# Side-chain swaps in a minibinder against an IraD/Gp25-like protein

The target is an IraD/Gp25-like domain-containing protein from Gammaproteobacteria: MMLRESGRKIGSEIQSIEQSIADILTTPLGSRLMRRDYGSILPNLIDQPMNDALRLIIFSAVYSSILRWETRITIQRIQFAEFKKGAIVLEFDASLSSTNQPLNLNVPLQMGAIV

The starting design is a 90-residue minibinder: DRRREILAELLWNVAQFLVQVMDVFEKGGVTPEEENDISSILKSMRKLAELAEKKKEILDGIDDLEEGFENGDEKEFIDAYENLLDILTN

The two are predicted to dock like this:
Amino acid sequence: MMLRESGRKIGSEIQSIEQSIADILTTPLGSRLMRRDYGSILPNLIDQPMNDALRLIIFSAVYSSILRWETRITIQRIQFAEFKKGAIVLEFDASLSSTNQPLNLNVPLQMGAIV
Amino acid sequence: DRRREILAELLWNVAQFLVQVMDVFEKGGVTPEEENDISSILKSMRKLAELAEKKKEILDGIDDLEEGFENGDEKEFIDAYENLLDILTN
């Protein structure tokens, strides 16, 4: 019986997935020499006015980038845990693609004010 | 697989469309270059919609987006955008 190992493995995988999502979303498109299509448009967006249009652009872009680059999960819902200038926190209701185990992910994004 | 790839590309084009259109609304006009970009994105979205499982719903949503843009009605456009996102993500 491997229940304790299974629990520890899923916790480590969740942390890996959260880190992968943060990496995808904070990496500007074209910034990686060997994989120029990796990343998202979010770094270019967070300096703009925080309104309903920007919220919708971010939802579209986030969903697209994760579908493309983080295949270990299937997303059911995305919502903003925080949505303000310089500080965006995304909450994901998802499931592992391999097991259909439900997950709740929380990914803070610090996409910096330009000083 | 191919279904996931189509959805990802649709969502990427939808995001680009909103970026372009909101720039047009903000400045109150469209350049020929911007008009070409907007037309190209709409064409891509429709081609991708033809391959999608919810083809009719997605195409209707794209038509509503275009109508909101052509009417110059920001609220109508944003409402159509939210509806299309719901179709694509549910």
């Amino acid at each position: 019986m491997m229940l304790r190992e299974s629990g520890r493995k899923i916790g480590s995988e969740i942390q890996s997935i959260e880190q992968s999502i943060a990496d995808i979303l904070t990496t500007p498109l074209g910034s990686r020499l060997m994989r120029r299509d990796y990343g998202s448009i979010l770094p270019n967006l967070i300096d703009q006015p925080m309104n309903d249009a920007l919220r919708l652009i971010i939802f579209s872009a986030v969903y697209s980038s994760i579908l493309r680059w983080e295949t270990r999960i299937t997303i059911q819902r995305i919502q903003f845990a925080e949505f303000k200038k310089g500080a965006i926190v995304l909450e994901f209701d998802a499931s592992l693609s391999s097991t259909n185990q439900p997950l709740n992910l929380n990914v803070p994004l610090q996409m910096g004010a330009i000083v | 697989d191919r279904r996931r790839e189509i959805l990802a590309e649709l969502l990427w084009n939808v995001a680009q469309f909103l970026v372009q259109v909101m720039d047009v609304f903000e400045k109150g006009g469209v350049t020929p270059e911007e008009e070409n970009d907007i037309s190209s994105i709409l064409k891509s979205m429709r081609k991708l919609a033809e391959l999608a499982e919810k083809k009719k719903e997605i195409l209707d949503g794209i038509d509503d987006l275009e109508e909101g843009f052509e009417n110059g009605d920001e609220k109508e456009f944003i409402d159509a955008y939210e509806n299309l996102l719901d179709i694509l993500t549910n």

The site is mostly helical. Target A53, L56 and I57 form a nonpolar patch at one end, the small S60 and S64 lie near F59 and Y63 in the middle, and L67, R68 and the loop residue T71 mark the other end. The binder meets this surface with helices 1 and 4.

All structures and binding changes described here are computed, not measured. Each step makes one swap in the incumbent, the best design so far.

## Step 1: V to L at position 14

The binder carrying V to L at position 14 is predicted to outperform the starting design. Both side chains reach from helix 1 and only graze target S60, while binder I78 loses contact with target A53. The contacts do not explain the gain, though leucine's greater preference for helices may contribute. This variant becomes the incumbent.

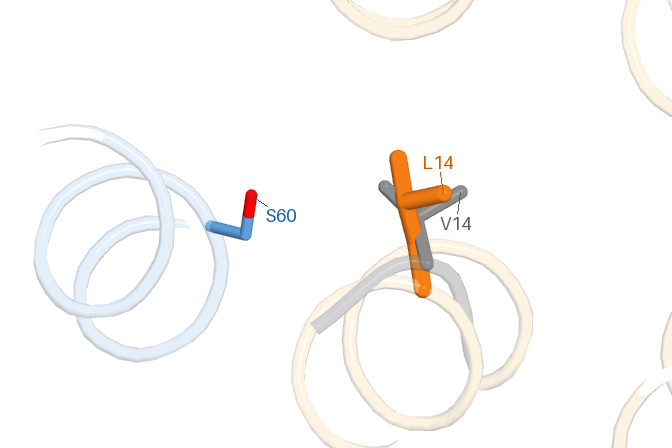
V to L at position 14 beside target S60, with the old side chain gray, the new one orange and the target's residues blue. Dashes in these pictures mark polar contacts in a single prediction; the discussion ignores those that don't recur across predictions.

## Step 2: M to D at position 22

When M to D at position 22 is introduced, predicted binding is essentially unchanged. The methionine on helix 1 rests against target A53, which the shorter, charged aspartate hardly reaches. This contact at the edge of the site seems to contribute little. The incumbent keeps M22.

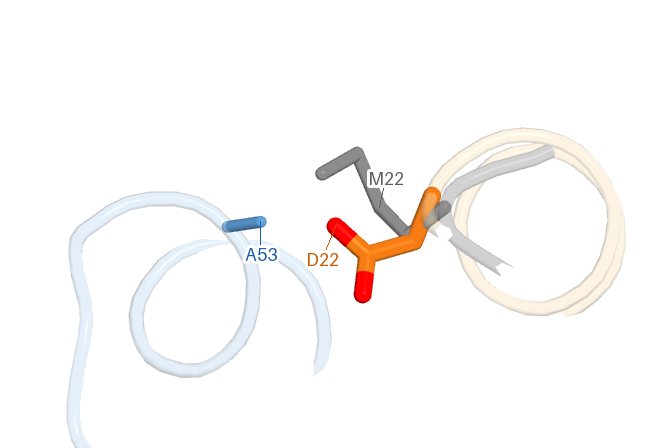
M to D at position 22, beside target A53.

## Step 3: L to M at position 18

Should the binder carry L to M at position 18, its affinity is expected to hold steady. Leucine on helix 1 meets target L56 and I57. Flexible methionine keeps these partners and adds target A53, but binder I78 loses target L56. The changes may offset each other, and L18 stays.

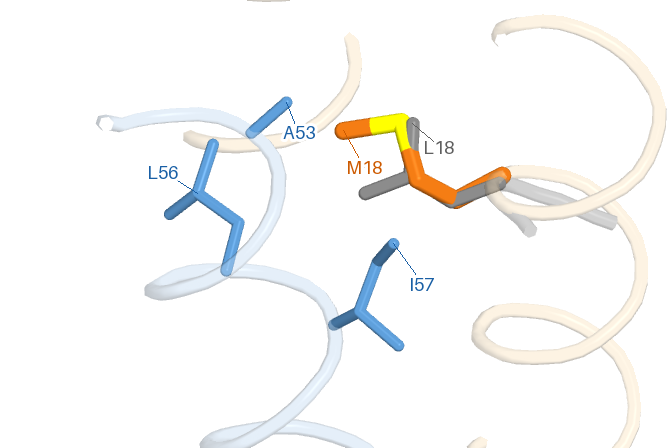
L to M at position 18, with target A53, L56 and I57.

## Step 4: Q to I at position 16

In the variant with Q to I at position 16, modelled binding is stronger than in the incumbent. Glutamine on helix 1 only brushes target I41, and isoleucine makes no consistent target contact at this step. A nonpolar side chain may suit the surroundings better, but the contacts leave the gain unexplained. I16 is carried forward with L14.

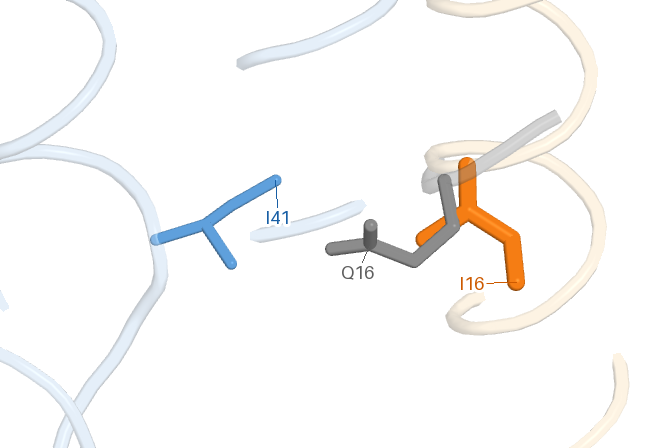
Q to I at position 16, near target I41.

## Step 5: L to Y at position 85

The prediction for L to Y at position 85 places it below the incumbent. Leucine on helix 4 lies against target F59, and tyrosine extends that contact to target S60. Its larger ring and polar hydroxyl may be awkward to accommodate, so touching more surface need not help. L85 is retained.

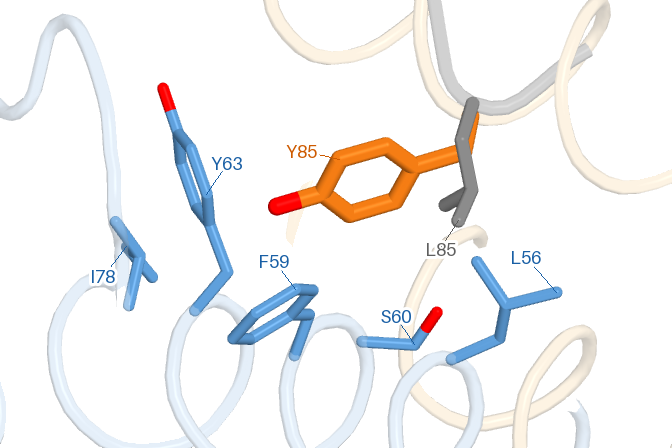
L to Y at position 85, with target L56, F59, S60 and Y63.

## Step 6: E to L at position 82

Predicted binding after E to L at position 82 is greatly reduced. Either side chain on helix 4 leans on target L56. Elsewhere, binder Y81 gains a hydrogen bond to that residue's backbone, while binder L7 and A8 lose target L67. Position 82 may need a polar tip facing water, although its own contacts do not reveal the cause. E82 stays.

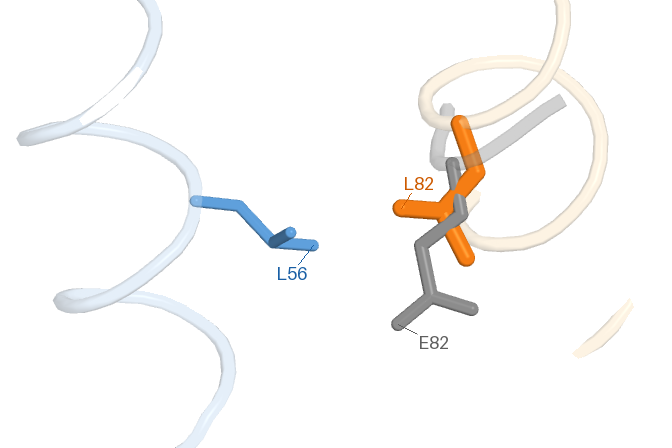
E to L at position 82, beside target L56.

## Step 7: L to S at position 11

The binder carrying L to S at position 11 is predicted to underperform the incumbent. Leucine on helix 1 covers target Y63 and S64. Serine keeps the S64 contact and hydrogen-bonds to the backbone of target S60, but no longer reaches the aromatic residue. The new bond apparently cannot repay the lost nonpolar packing, and L11 is kept.

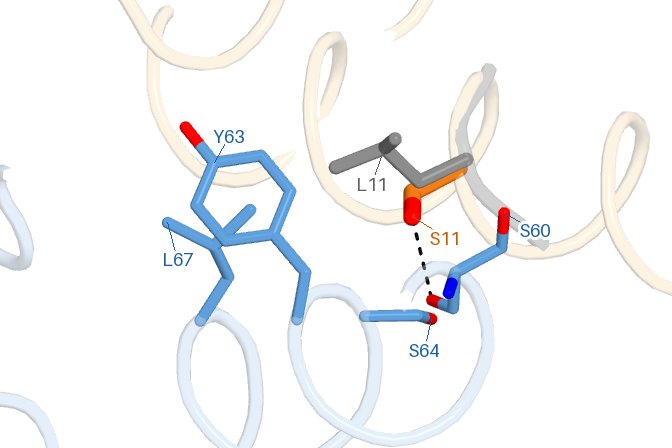
L to S at position 11, with target S60, Y63, S64 and L67.

## Step 8: E to R at position 82

When E to R at position 82 is introduced, computed binding stays about the same. Arginine preserves the contact with target L56 and adds a salt bridge to target D52, with no net benefit. Taken with step 6, this suggests that a long side chain with a charged tip suits the position, whichever its sign. The incumbent keeps E82.

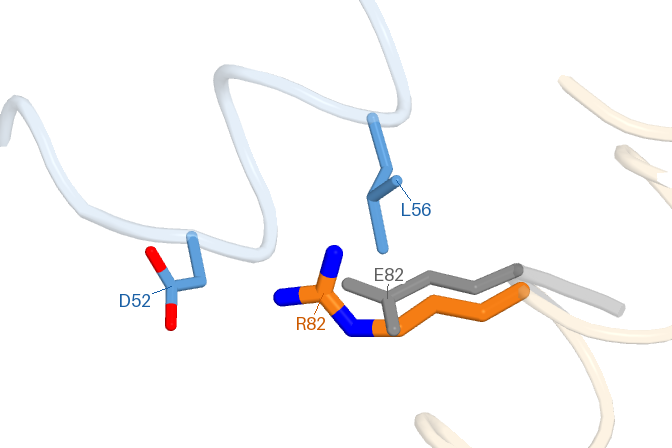
E to R at position 82, with target D52 and L56.

## Step 9: L to Y at position 7

Should the binder carry L to Y at position 7, its affinity is expected to fall. Leucine on helix 1 nestles against target L67, whereas tyrosine only skims it. The flat ring probably cannot reproduce the fit between the branched side chains. L7 remains.

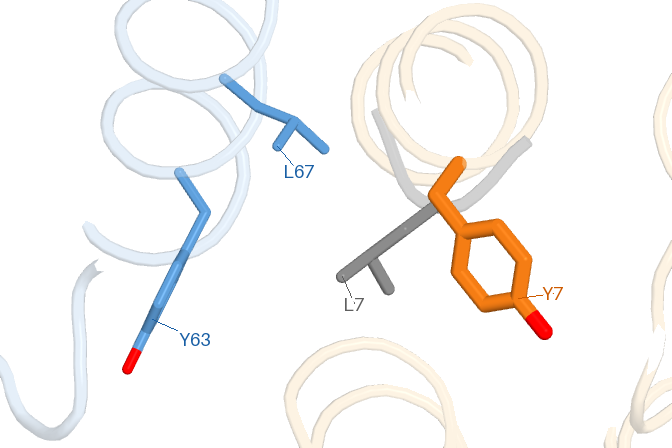
L to Y at position 7, with target Y63 and L67.

## Step 10: R to L at position 4

In the variant with R to L at position 4, modelled binding is far weaker than in the incumbent. Arginine, near the start of helix 1, hydrogen-bonds to the backbone of target L67 and lies along target L67 and T71. Leucine retains only a glancing contact with L67. Its shorter reach and lack of a side-chain hydrogen-bond donor probably both matter. R4 stays.

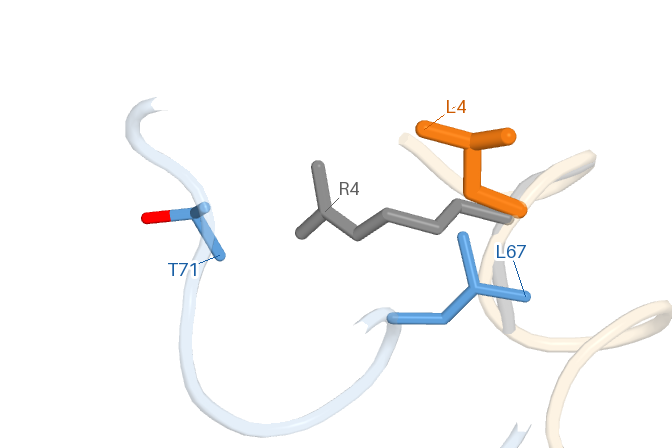
R to L at position 4, with target L67 and T71.

## Step 11: L to F at position 18

The prediction for L to F at position 18 places it far below the incumbent. Phenylalanine adds target A53 to leucine's partners, L56 and I57, but binder M22 loses target A53 and binder I78 loses target L56. Since flexible methionine is tolerated here, the rigid ring probably crowds its neighbours. L18 is retained.

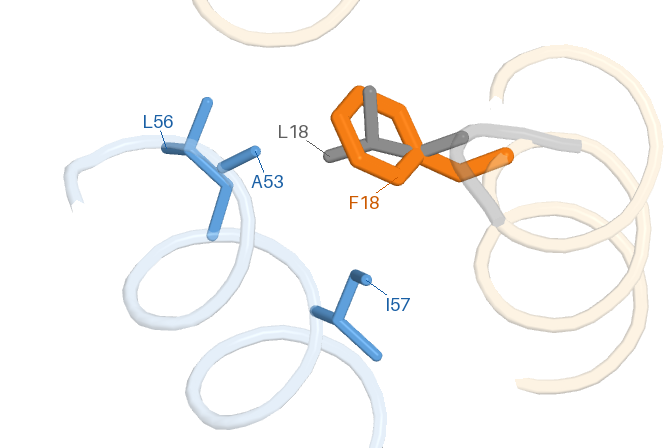
L to F at position 18, with target A53, L56 and I57.

## Step 12: A to E at position 8

Predicted binding after A to E at position 8 is sharply reduced. Alanine on helix 1 sits against target L67, with a backbone hydrogen bond linking it to target S64. The glutamate variant cannot be placed reliably on the target, so its contacts are unknown. The helices plausibly approach too closely here to admit a long, charged side chain. A8 stays.

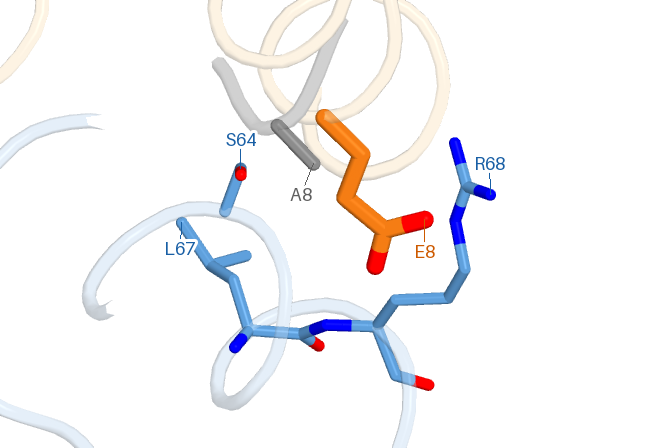
A to E at position 8, with target S64, L67 and R68.

## Step 13: R to K at position 4

The binder carrying R to K at position 4 is predicted to bind less well than the incumbent. Lysine still lies against target L67, but loses the hydrogen bond to its backbone and the contact with target T71. The penalty is smaller than with leucine, yet positive charge alone seems unable to replace arginine's broad guanidinium group. R4 is kept.

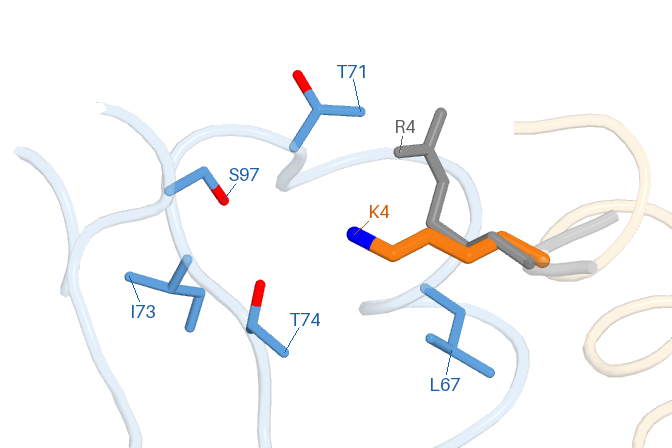
R to K at position 4, with target L67, T71 and I73.

## Step 14: L to D at position 11

When L to D at position 11 is introduced, computed binding is greatly weakened. Leucine's fit against target Y63 and S64 gives way to a complex too uncertain to interpret. Aspartate probably sacrifices nonpolar packing, as serine does, and adds the cost of burying a charge. L11 remains.

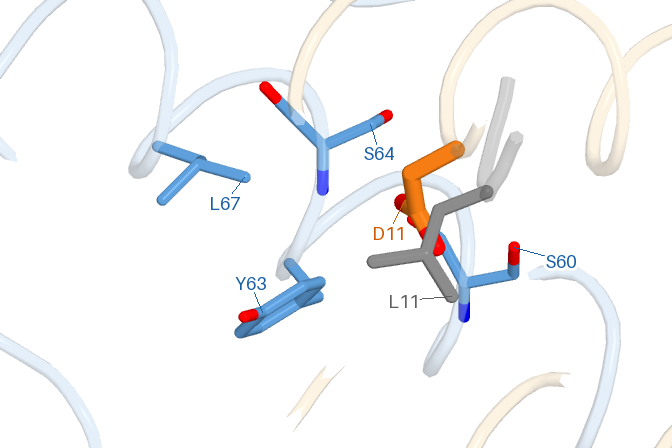
L to D at position 11, with target S60, Y63, S64 and L67.

## Step 15: Q to I at position 20

Should the binder carry Q to I at position 20, its affinity is expected to rise. Neither residue at this helix 1 position holds a lasting contact with the target, although binder L18 now reaches target A53. The benefit may be indirect, perhaps through a small change in how the helix sits. I20 joins L14 and I16 in the incumbent.

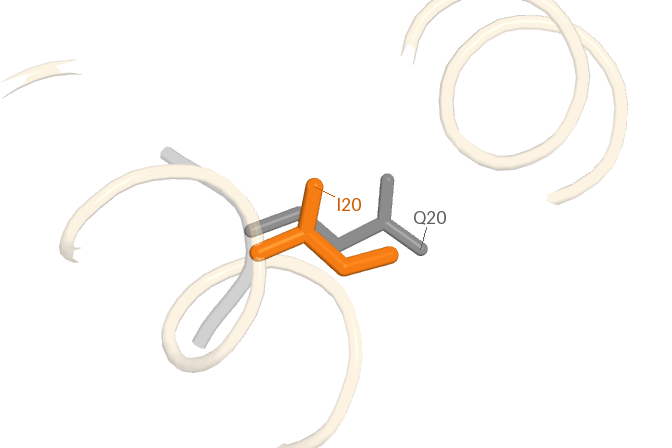
Q to I at position 20, with no target residue near enough to be drawn.

## Step 16: Y to H at position 81

In the variant with Y to H at position 81, modelled binding is much weaker than in the incumbent. Like tyrosine, histidine on helix 4 touches target L56 and hydrogen-bonds to target S60. However, binder L18 loses target A53 and binder T89 loses target F59. The smaller, more polar ring may support the surrounding packing poorly. Y81 stays.

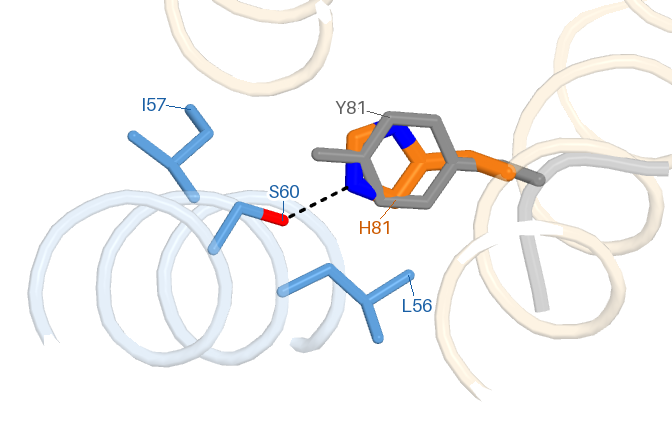
Y to H at position 81, with target L56, I57 and S60.

## Step 17: Y to R at position 81

The prediction for Y to R at position 81 places it far below the incumbent. Arginine keeps the contact with target L56 but drops the hydrogen bond to target S60. Other contacts rearrange, with binder L18 losing target A53 and L56. Since histidine keeps the bond and also fares badly, tyrosine's size and shape probably matter beyond its hydrogen bonding. Y81 is retained.

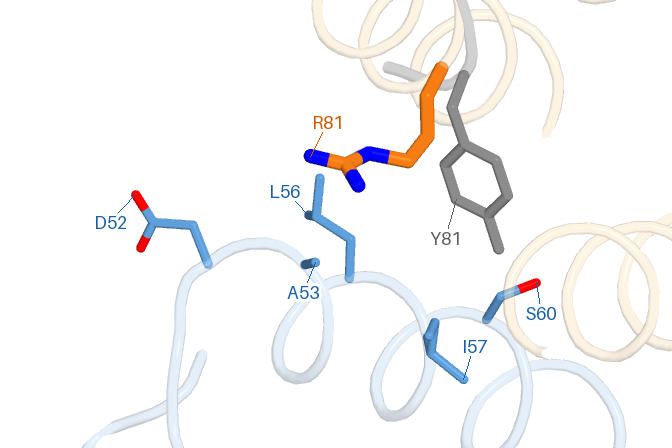
Y to R at position 81, with target D52, A53, L56, I57 and S60.

## Step 18: L to F at position 11

Predicted binding after L to F at position 11 is about unchanged. Phenylalanine keeps target Y63 and S64 and also reaches target S60 and L67, while binder L7 loses target L67 and binder A8 loses target R68. The ring seems to fit by trading its neighbours' contacts for its own. The incumbent keeps L11.

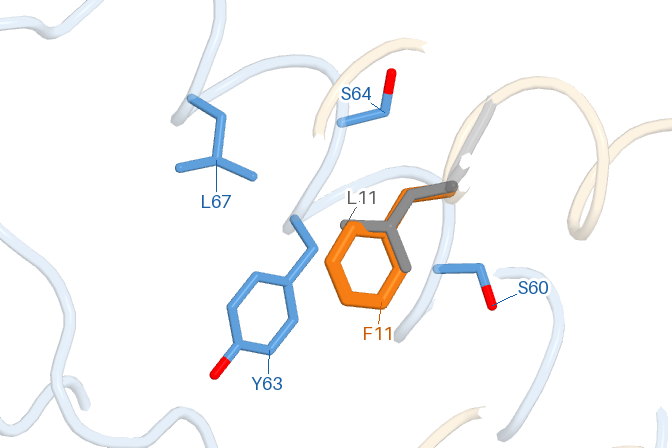
L to F at position 11, with target S60, Y63, S64 and L67.

## The resulting design

The best design in the series is: DRRREILAELLWNLAIFLVIVMDVFEKGGVTPEEENDISSILKSMRKLAELAEKKKEILDGIDDLEEGFENGDEKEFIDAYENLLDILTN

It carries V to L at position 14, Q to I at position 16 and Q to I at position 20, and is predicted to bind far better than the start. In its confidently modelled interface, binder I16 does touch target I41, and binder W12 meets target L29 and I41. Binder R4 hydrogen-bonds to the target backbone at L67, E70 and I73.

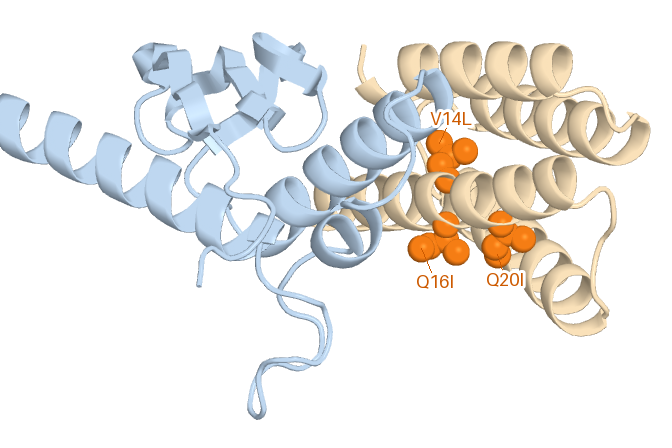
The whole complex, with the target pale blue, the binder pale orange and the side chains that differ from the start as orange spheres.

## What this target wants from a binder

On binder helix 1, the predictions favor arginine at position 4 to reach the target backbone, leucine at 7 against target L67, and a small alanine at 8. Position 11 suits a large nonpolar residue, leucine or phenylalanine, over target Y63 and S64. Position 18 suits leucine or methionine against target L56 and I57. Leucine at 14 and isoleucine at 16 and 20 are favored despite having little or no direct contact.

On binder helix 4, they favor tyrosine at 81 against target L56 and S60, a long charged residue at 82, and leucine at 85 beside target F59.

The predictions argue against glutamate at binder position 8, short polar residues at 11, leucine at 82, and the tested replacements for R4 and Y81. They also disfavor the aromatic rings tried at 7, 18 and 85, even where a ring touches more of the target.